The target is a DUF4440 domain-containing protein from Bacteroidota, possibly a single domain of it: MKKNKFLLLTFSLMVLAFMSCSESKPAAEPMEEPMEEVKAPDMAAIKTTIQEIENKFATATTNKDVDAVVAFYSDDAVSMSDDEPMVVGKEAIKKDIEEGMAKRKGDKITTFEVMGVYGSEDQVTETGKTIVKDKDGKVVYTGKYMAIWEKRNGEYLCIADISNADAPEKK

The starting binder is a nanobody (VHH): DVQLVESGGGLVQPGGSLRLSCAASESISGIFGMAWYRQGPGEQRELVAVIAFGGYTNYADSVKGRFTISRDNAKNMVYLLMSNLRPEDTAVYYCNRNSSGPWGQGTQVTVSS

Predicted complex (target, then binder):
């Protein structure tokens, strides 16, 4: 029996980020060859962007909007959660999300908090926390996750995520 | 962005085999998500096969058991081995990492007696 299906909803980290303008100036020029411009990644701006993405993802999850949640994933994405096999590919991820949302009881409010971002502008590793509350504001789930975002055609897509609950499942 | 070029298409009889190739413009050893798509006449483009990080694969139901996606990091290549081809497999085949494009020219596969 799949008891942790909203856990999968919790795992799903994704975004359609409309980054229509991404130019940033280097803070200082290093002593390197003058023939190429080197952009240092602005990790603070990237963290802000990933948090905005996670906020949209959390809203889609809260609304049980399967298509909106799935749109955050790349076609080749892998989603990993405790107590189930690895889920490979966007179509398999969609089926997994549909099953989880069908089993999700009551209205739940999901939030994702970005803890850290690492890597480069083109491929970002994120660590984060998940909190799910019921309609009365009672915390019913907490967990943590790691996700990899890859910039494809100017947009970040989740290519891999892994997550698990903070506490064991109660009987 | 990674540039991808498809090749290896052709005319083949039903039941035949073809291997499609996807050449990448940069190293793929650190890039794990690649996929093959196809678009038949008057049809929407559909996902055919994926190869994800760790070498894990998945396939559309219509090709499962007949098609195999693989990669060769030393050659910067991703392949689609197509076996037991059917007239319904006739399409332009594309490799890509993003279903919204941009798309290359693709490679035509025609299955006809």
């Amino acid at each position: 029996m799949k008891k942790n299906k909203f856990l999968l909803l919790t795992f799903s980290l994704m975004v359609l980020a409309f980054m229509s303008c991404s130019e940033s100036k280097p803070a200082a020029e290093p002593m390197e060859e003058p023939m190429e411009e080197v952009k240092a990644p602005d990790m603070a701006a990237i963290k802000t962007t990933i948090q905005e993405i996670e906020n949209k993802f959390a809203t889609a999850t809260t609304n049980k909007d399967v298509d909106a949640v799935v749109a955050f994933y790349s076609d080749d994405a892998v989603s990993m959660s405790d107590d189930e096999p690895m889920v490979v590919g966007k179509e398999a991820i969609k089926k997994d999300i549909e099953e989880g949302m069908a089993k999700r009881k009551g209205d739940k409010i999901t939030t994702f908090e970005v803890m850290g971002v690492y890597g480069s502008e083109d491929q970002v590793t994120e660590t984060g926390k998940t909190i799910v509350k019921d309609k009365d504001g009672k915390v019913v789930y907490t967990g943590k996750y790691m996700a990899i975002w890859e910039k494809r055609n100017g947009e970040y897509l989740c290519i891999a995520d892994i997550s698990n609950a903070d506490a064991p499942e109660k009987k | 962005d990674v540039q991808l070029v498809e090749s290896g298409g052709g005319l083949v009889q039903p039941g035949g085999s073809l291997r499609l190739s996807c050449a990448a413009s940069e190293s793929i050893s650190g890039i794990f998500g690649m996929a093959w798509y196809r678009q038949g006449p008057g049809e929407q483009r559909e996902l055919v096969a994926v190869i994800a990080f760790g070498g894990y694969t998945n396939y559309a139901d219509s090709v499962k058991g007949r098609f195999t996606i693989s990669r060769d990091n030393a050659k910067n290549m991703v392949y689609l081995l197509m076996s037991n081809l059917r007239p319904e497999d006739t399409a332009v085949y594309y490799c890509n990492r993003n279903s919204s494009g941009p798309w290359g020219q693709g490679t035509q596969v025609t299955v006809s007696s």

The site spans the target's loop residues S74 to D76, M86, V88 and N153, strand residues including V78, E150, R152, I159 and A160, and a helix bearing E91 and K95. It mixes charged and hydrophobic surface. Residues are numbered sequentially along each chain, not by an antibody scheme. Every structure here is computed, and every outcome is inferred from those structures without any measurement.

Each variant is made from the current lead, initially the starting nanobody, and compared with it. Mutations are always in the binder.

Problem. Y56 in CDR2 rests against the target's M86 and V88. What does Y56N do?

Solution. It is expected to hurt binding, and the variant cannot be placed reliably on the target. Asparagine is small and polar, so it probably fails to cover the two hydrophobic side chains as the ring does.

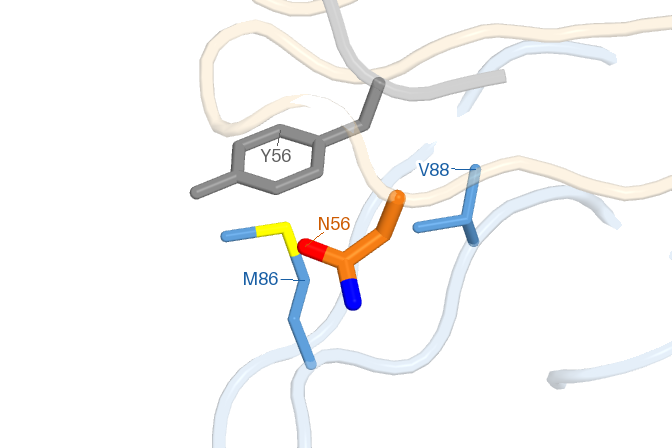
Y56N beside the target's M86 and V88, with the old side chain gray, the new one orange and target residues blue. Only one of the repeated predictions is pictured each time, with dashes for its possible hydrogen bonds; the text follows the consensus of the predictions, so the two can differ.

Problem. In CDR1, G30 grazes the target's Q123 and G33 makes a backbone hydrogen bond to its D76. N58 in CDR2 lies against the target's V88 and hydrogen-bonds to its backbone. How do G30L, G33H and N58L fare together?

Solution. The trio is expected to hurt, and no dependable complex emerges. Replacing glycines may crowd or stiffen the loop, and leucine cannot make asparagine's side-chain hydrogen bond, but the effects cannot be separated.

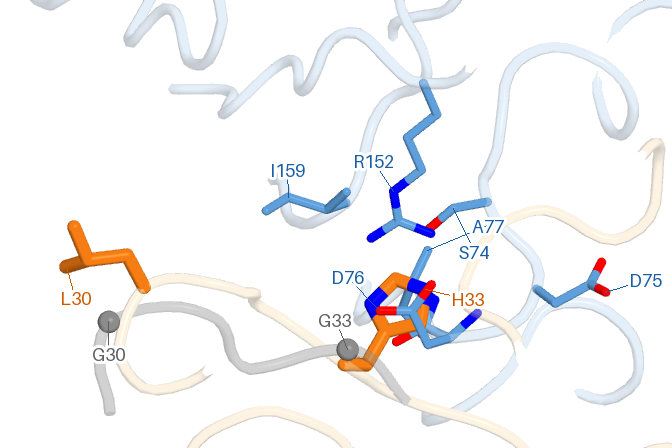
G33H and G30L laid onto the earlier pose, near the target's D75, D76 and R152.

Problem. The backbone of G101 in CDR3 hydrogen-bonds to the target's N153. Does G101S matter?

Solution. It does: the mutation is expected to hurt, leaving the binder's position uncertain. Serine might disturb the loop while adding little useful surface, though the contacts do not settle the cause.

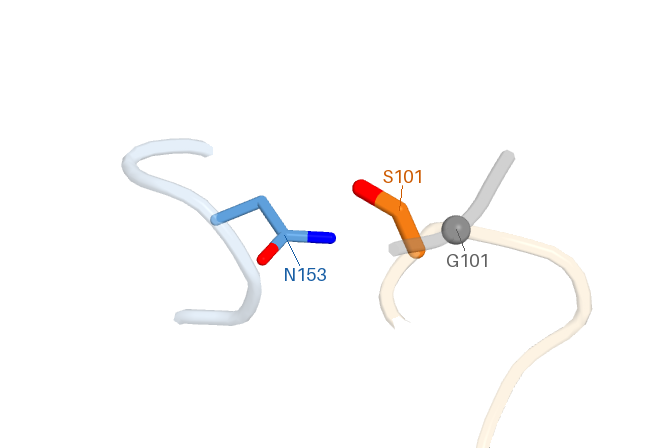
G101S beside the target's N153.

Problem. M34 in CDR1 only brushes the target's D76, while N98 in CDR3 leans on its R152. What follows from M34L with N98V?

Solution. These mutations are expected to hurt, and the complex is no longer predicted with confidence. Valine may suit its charged surroundings poorly, or leucine may alter the support under CDR1.

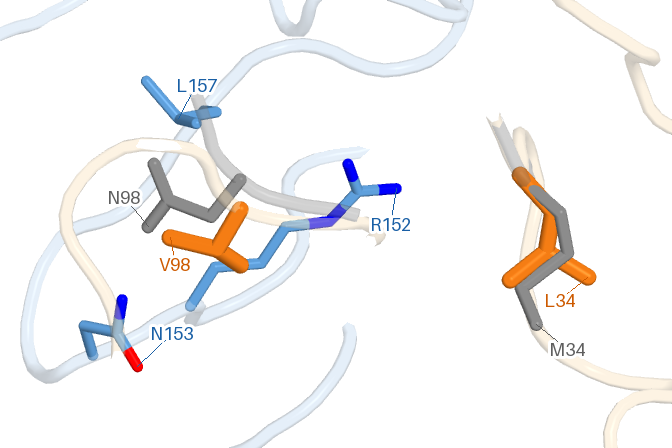
N98V and M34L laid onto the earlier pose, near the target's R152, N153 and L157.

Problem. F32 in CDR1 makes only glancing contact with the target's D76. What about F32D?

Solution. Aspartate is expected to hurt, and no trustworthy arrangement is found. A plausible reason is repulsion, since the target's D76 and E150 already bring negative charge to this spot.

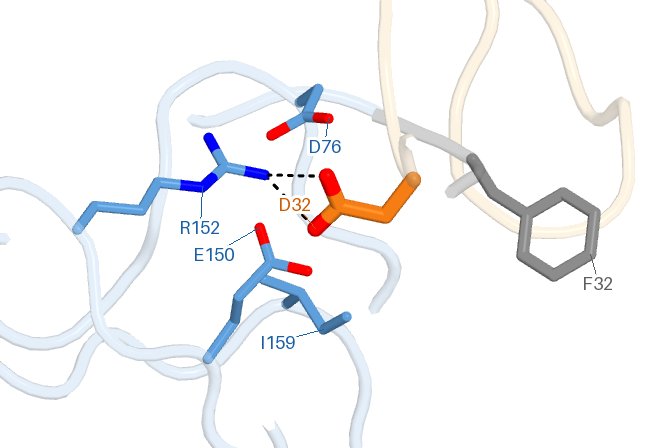
F32D among the target's D76, E150, R152 and I159.

Problem. N58 touches the target's V88 and hydrogen-bonds to its backbone. How does N58Y alone compare?

Solution. It is expected to hurt, with the docking left in doubt. The longer, bulkier tyrosine probably cannot reproduce a hydrogen bond that fits asparagine's short reach.

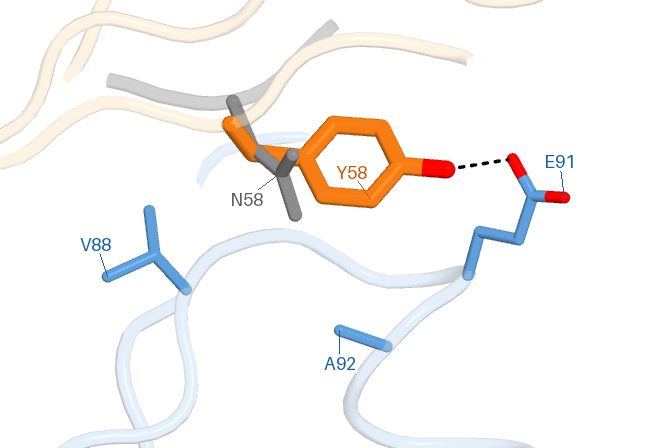
N58Y near the target's V88, E91 and A92.

Problem. F53 in CDR2 contacts the target's A160. R97 in CDR3 forms a salt bridge with the target's E150, and lies against its like-charged R152, with a backbone hydrogen bond to it. What is the effect of F53L and R97Y?

Solution. The pair is expected to hurt and yields no reliable binding geometry. Tyrosine gives up the positive charge and leucine offers less surface than phenylalanine. Either could be responsible.

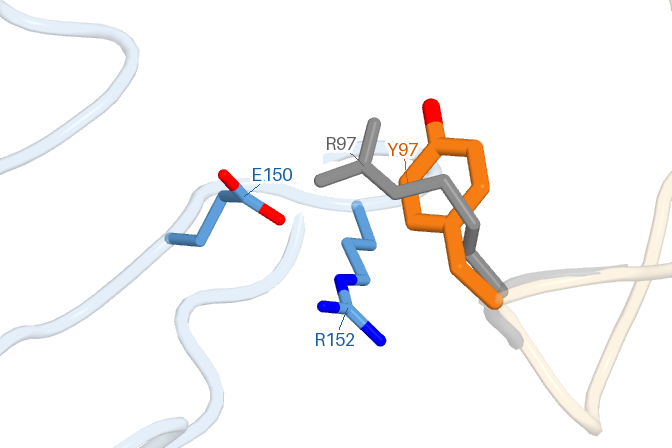
R97Y laid onto the earlier pose, beside the target's E150 and R152.

Problem. R97 sits between an opposite charge, the target's E150, and a like charge, its R152. What happens with R97W alone?

Solution. Tryptophan is expected to hurt, and the binder has no convincing placement. In this lead, the salt bridge seems to be worth more than relief from repulsion, although the bulky ring may also fit badly.

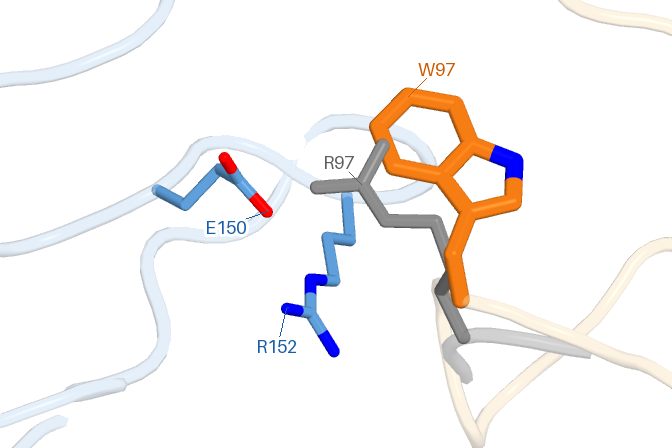
R97W laid onto the earlier pose, beside the target's E150 and R152.

Problem. In CDR2, T57 skims the target's V88, and Y59 has no consistent contact. What do T57F and Y59N bring?

Solution. Together they are expected to help, and this variant becomes the current lead. F57 still only skims V88, and N59 just reaches the target's E91. The gains lie elsewhere: the binder's F32 now meets V78 and A160, and its F53 meets M86. The mutations may help indirectly by adjusting how the loops sit, but their own contacts do not explain the result.

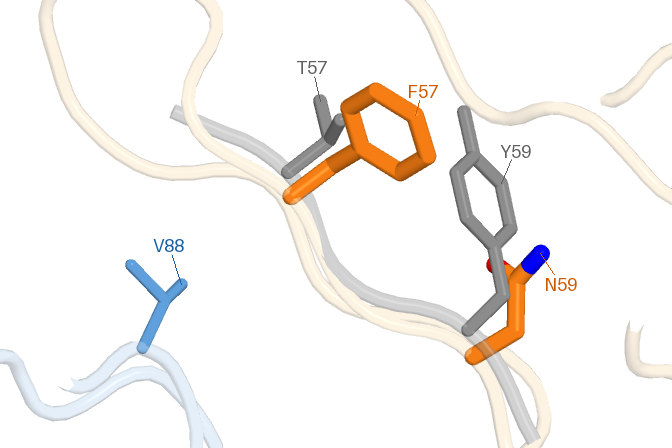
T57F and Y59N near the target's V88.

Problem. F32 now nestles against the target's V78, I159 and A160, and N98 still leans on its R152. How does F32N with N98D do?

Solution. This combination is expected to hurt badly, and the predicted complex becomes unreliable. Asparagine at 32 may surrender hydrophobic contact without a suitable replacement, but the new charge at 98 prevents a clean attribution.

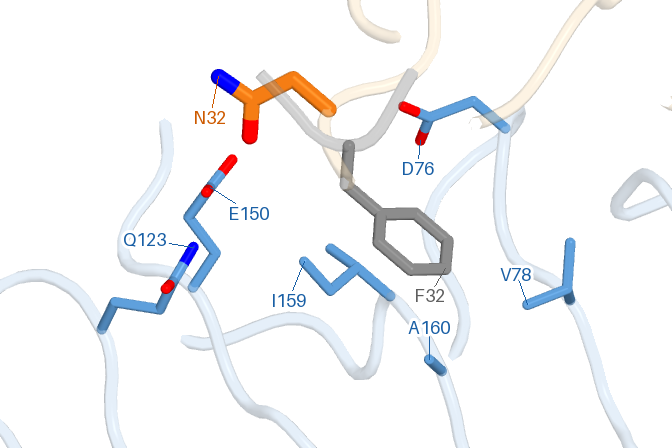
F32N amid the target's V78, E150, I159 and A160.

Problem. F53 lies against the target's V78 and M86, while S100 in CDR3 grazes its N153. What comes of F53Y and S100L?

Solution. They are expected to hurt considerably, with no credible docking. The added hydroxyl may be unwelcome on a hydrophobic patch, or leucine may crowd the CDR3 loop.

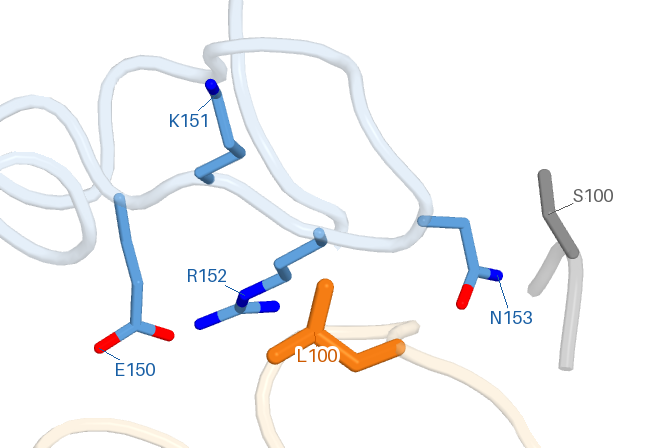
S100L laid onto the earlier pose, near the target's K151, R152 and N153.

Problem. Y56 covers the target's M86 and V88, and F57 just brushes V88. What is the result of Y56S with F57Y?

Solution. The two are expected to hurt a great deal, and the binder's placement is again doubtful. Losing the ring at 56 is the likelier cause, given Y56N, though F57Y may contribute.

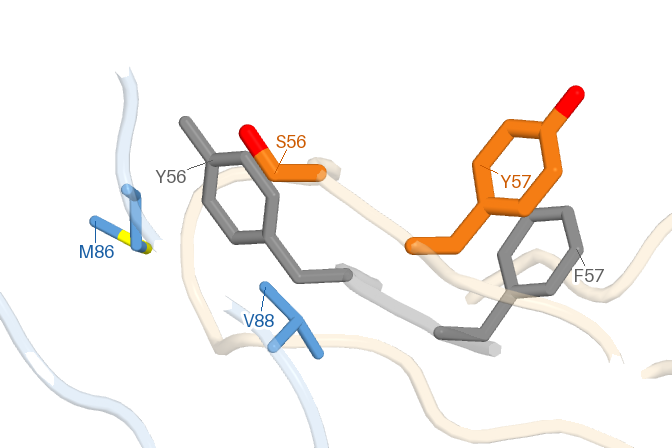
Y56S and F57Y near the target's M86 and V88.

Problem. In CDR3, N98 leans on the target's R152, S100 grazes its N153, and G101 makes a backbone hydrogen bond to N153. How do N98D, S100A and G101Y compare?

Solution. The set is expected to help and gives the new current lead, which also keeps F57 and N59. D98 forms a salt bridge with the target's R152, touches S74 and D75, and hydrogen-bonds to the backbone of D75, despite the like charges of D75 and D76. A100 now supplies the backbone hydrogen bond to N153, Y101 lies against R152 and N153, and the binder's S99 hydrogen-bonds to D75 through both backbone and side chain.

This network apparently outweighs the loss of F53's contact with M86 and of R97's backbone bond to R152. No single mutation can claim the gain, but N98D is clearly tolerated in this setting, whatever its part alongside F32N.

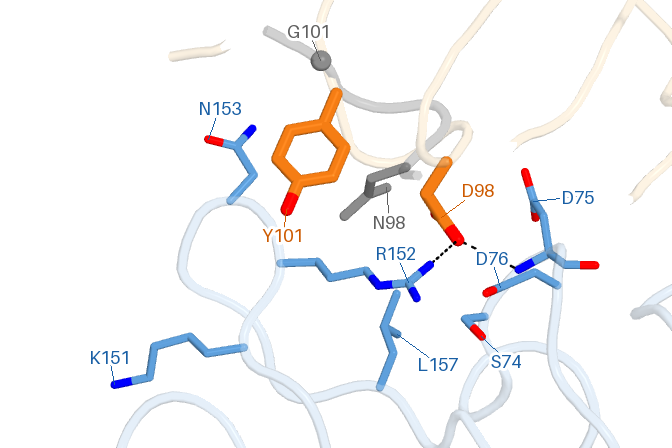
N98D and G101Y near the target's D75, D76, R152 and N153.

Problem. F32 now rests on the target's I159, and N58 keeps its contact and hydrogen bond with V88. What do F32S and N58F do?

Solution. They are expected to hurt severely. The binder shifts, and neither new residue holds a steady contact. N58F resembles the earlier N58Y and may break the same anchor, so serine at 32 cannot be judged separately.

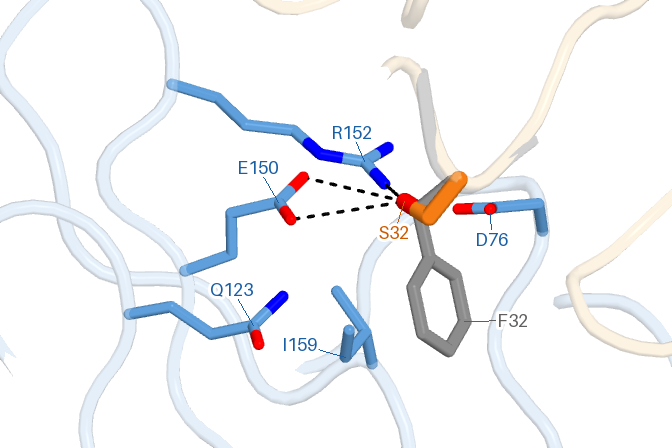
F32S near the target's D76, E150 and I159.

Problem. Y101 lies against the target's R152 and N153. What does Y101D change?

Solution. It is expected to hurt. D101 makes a backbone hydrogen bond to N153, and the binder's R97 regains its salt bridge with E150, close to the like-charged R152. However, S99 and A100 lose their backbone bonds to D75 and N153, respectively. The ring probably both covers the target and holds CDR3 in a productive shape.

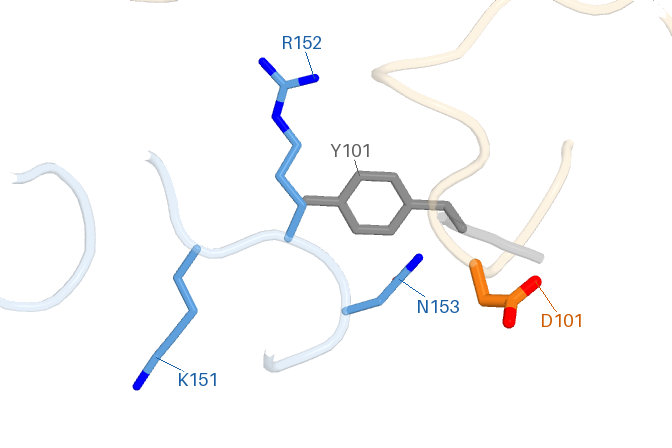
Y101D beside the target's K151, R152 and N153.

Problem. F57 brushes the target's V88. D98 pairs with its R152, touches S74 and D75, and hydrogen-bonds to the D75 backbone, near the negative charges of D75 and D76. How do F57R and D98P fare?

Solution. They are expected to make little difference, so the current lead stays. R57 remains marginal. P98 sits against D75 and D76 and makes a backbone hydrogen bond to R152. The binder's R97 pairs with E150, near R152, and S99 meets R152, but the hydrogen bonds from S99 to D75 and from A100 to N153 disappear. One set of contacts seems to compensate for the other.

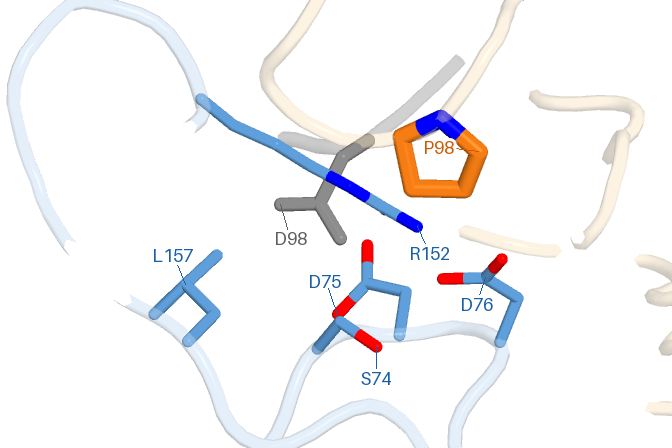
D98P near the target's D75, D76 and R152.

Problem. F32 rests on the target's I159. What is the outcome of F32T?

Solution. Threonine is expected to help, and the variant becomes the current lead. T32 hydrogen-bonds to the target's E150, and the binder's framework residue L47 gains contact with D75. A neutral hydroxyl likely suits E150 better than aspartate's charge would. The asparagine and serine variants had other mutations and different parents, so it is unclear whether threonine's branched shape is also needed.

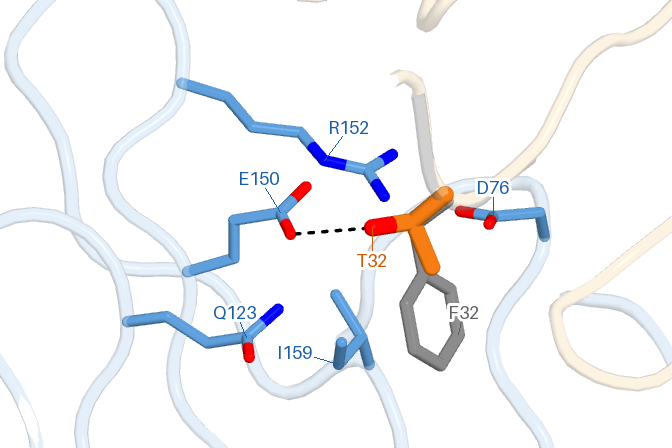
F32T among the target's D76, E150 and I159.

Problem. D98 lies between the target's R152, with which it forms a salt bridge, and its acidic D75 and D76, hydrogen-bonding to the D75 backbone. What does D98V do?

Solution. Valine is expected to hurt greatly, and no reliable complex remains. It can make neither the salt bridge nor the side-chain hydrogen bond. Proline lacks these too, but its constrained backbone may allow an alternative arrangement that valine does not.

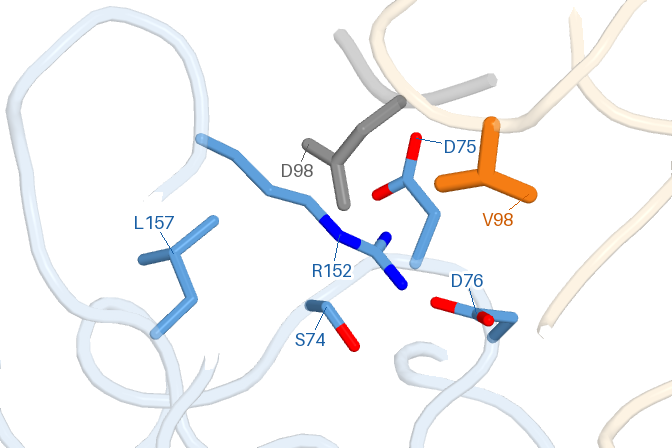
D98V near the target's D75, D76 and R152.

The best design overall carries F32T, T57F, Y59N, N98D, S100A and G101Y. It is expected to bind far better than the start, and its interface is predicted with confidence: DVQLVESGGGLVQPGGSLRLSCAASESISGITGMAWYRQGPGEQRELVAVIAFGGYFNNADSVKGRFTISRDNAKNMVYLLMSNLRPEDTAVYYCNRDSAYPWGQGTQVTVSS

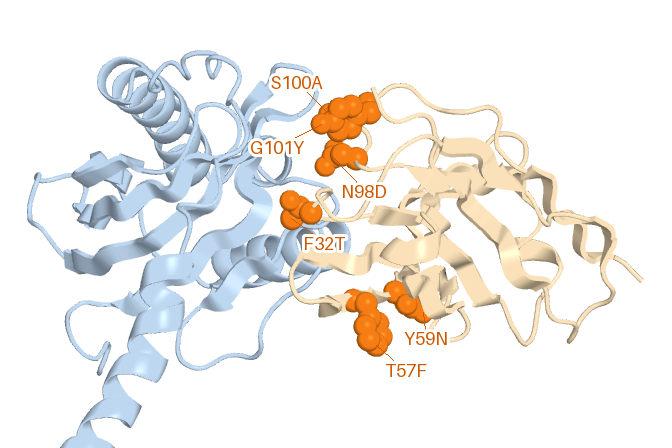
The final complex, with the target pale blue, the binder pale orange and side chains that differ from the start as orange spheres.

Against this target, the predictions favor a polar network around D75, R152 and N153. The binder provides it with aspartate at 98, hydrogen bonds from S99 and the A100 backbone, and an aromatic ring at 101, while proline at 98 is a possible alternative. A neutral threonine at 32 suits the target's E150. The binder's G33, Y37, L47, V50 and A52 line the D75 and D76 loop, and its D61 reaches E91 and K95, though none of these was mutated alone.

On the hydrophobic side, the predictions favor phenylalanine at 53 against V78 and A160, tyrosine at 56 over M86 and V88, and asparagine at 58 for the V88 backbone. They disfavor small polar residues at 56, bulky ones at 58, aspartate at 32 or 101, and valine at 98. Aromatic replacements for R97 also fare poorly in the starting design, although that arginine is not among the final design's main contacts.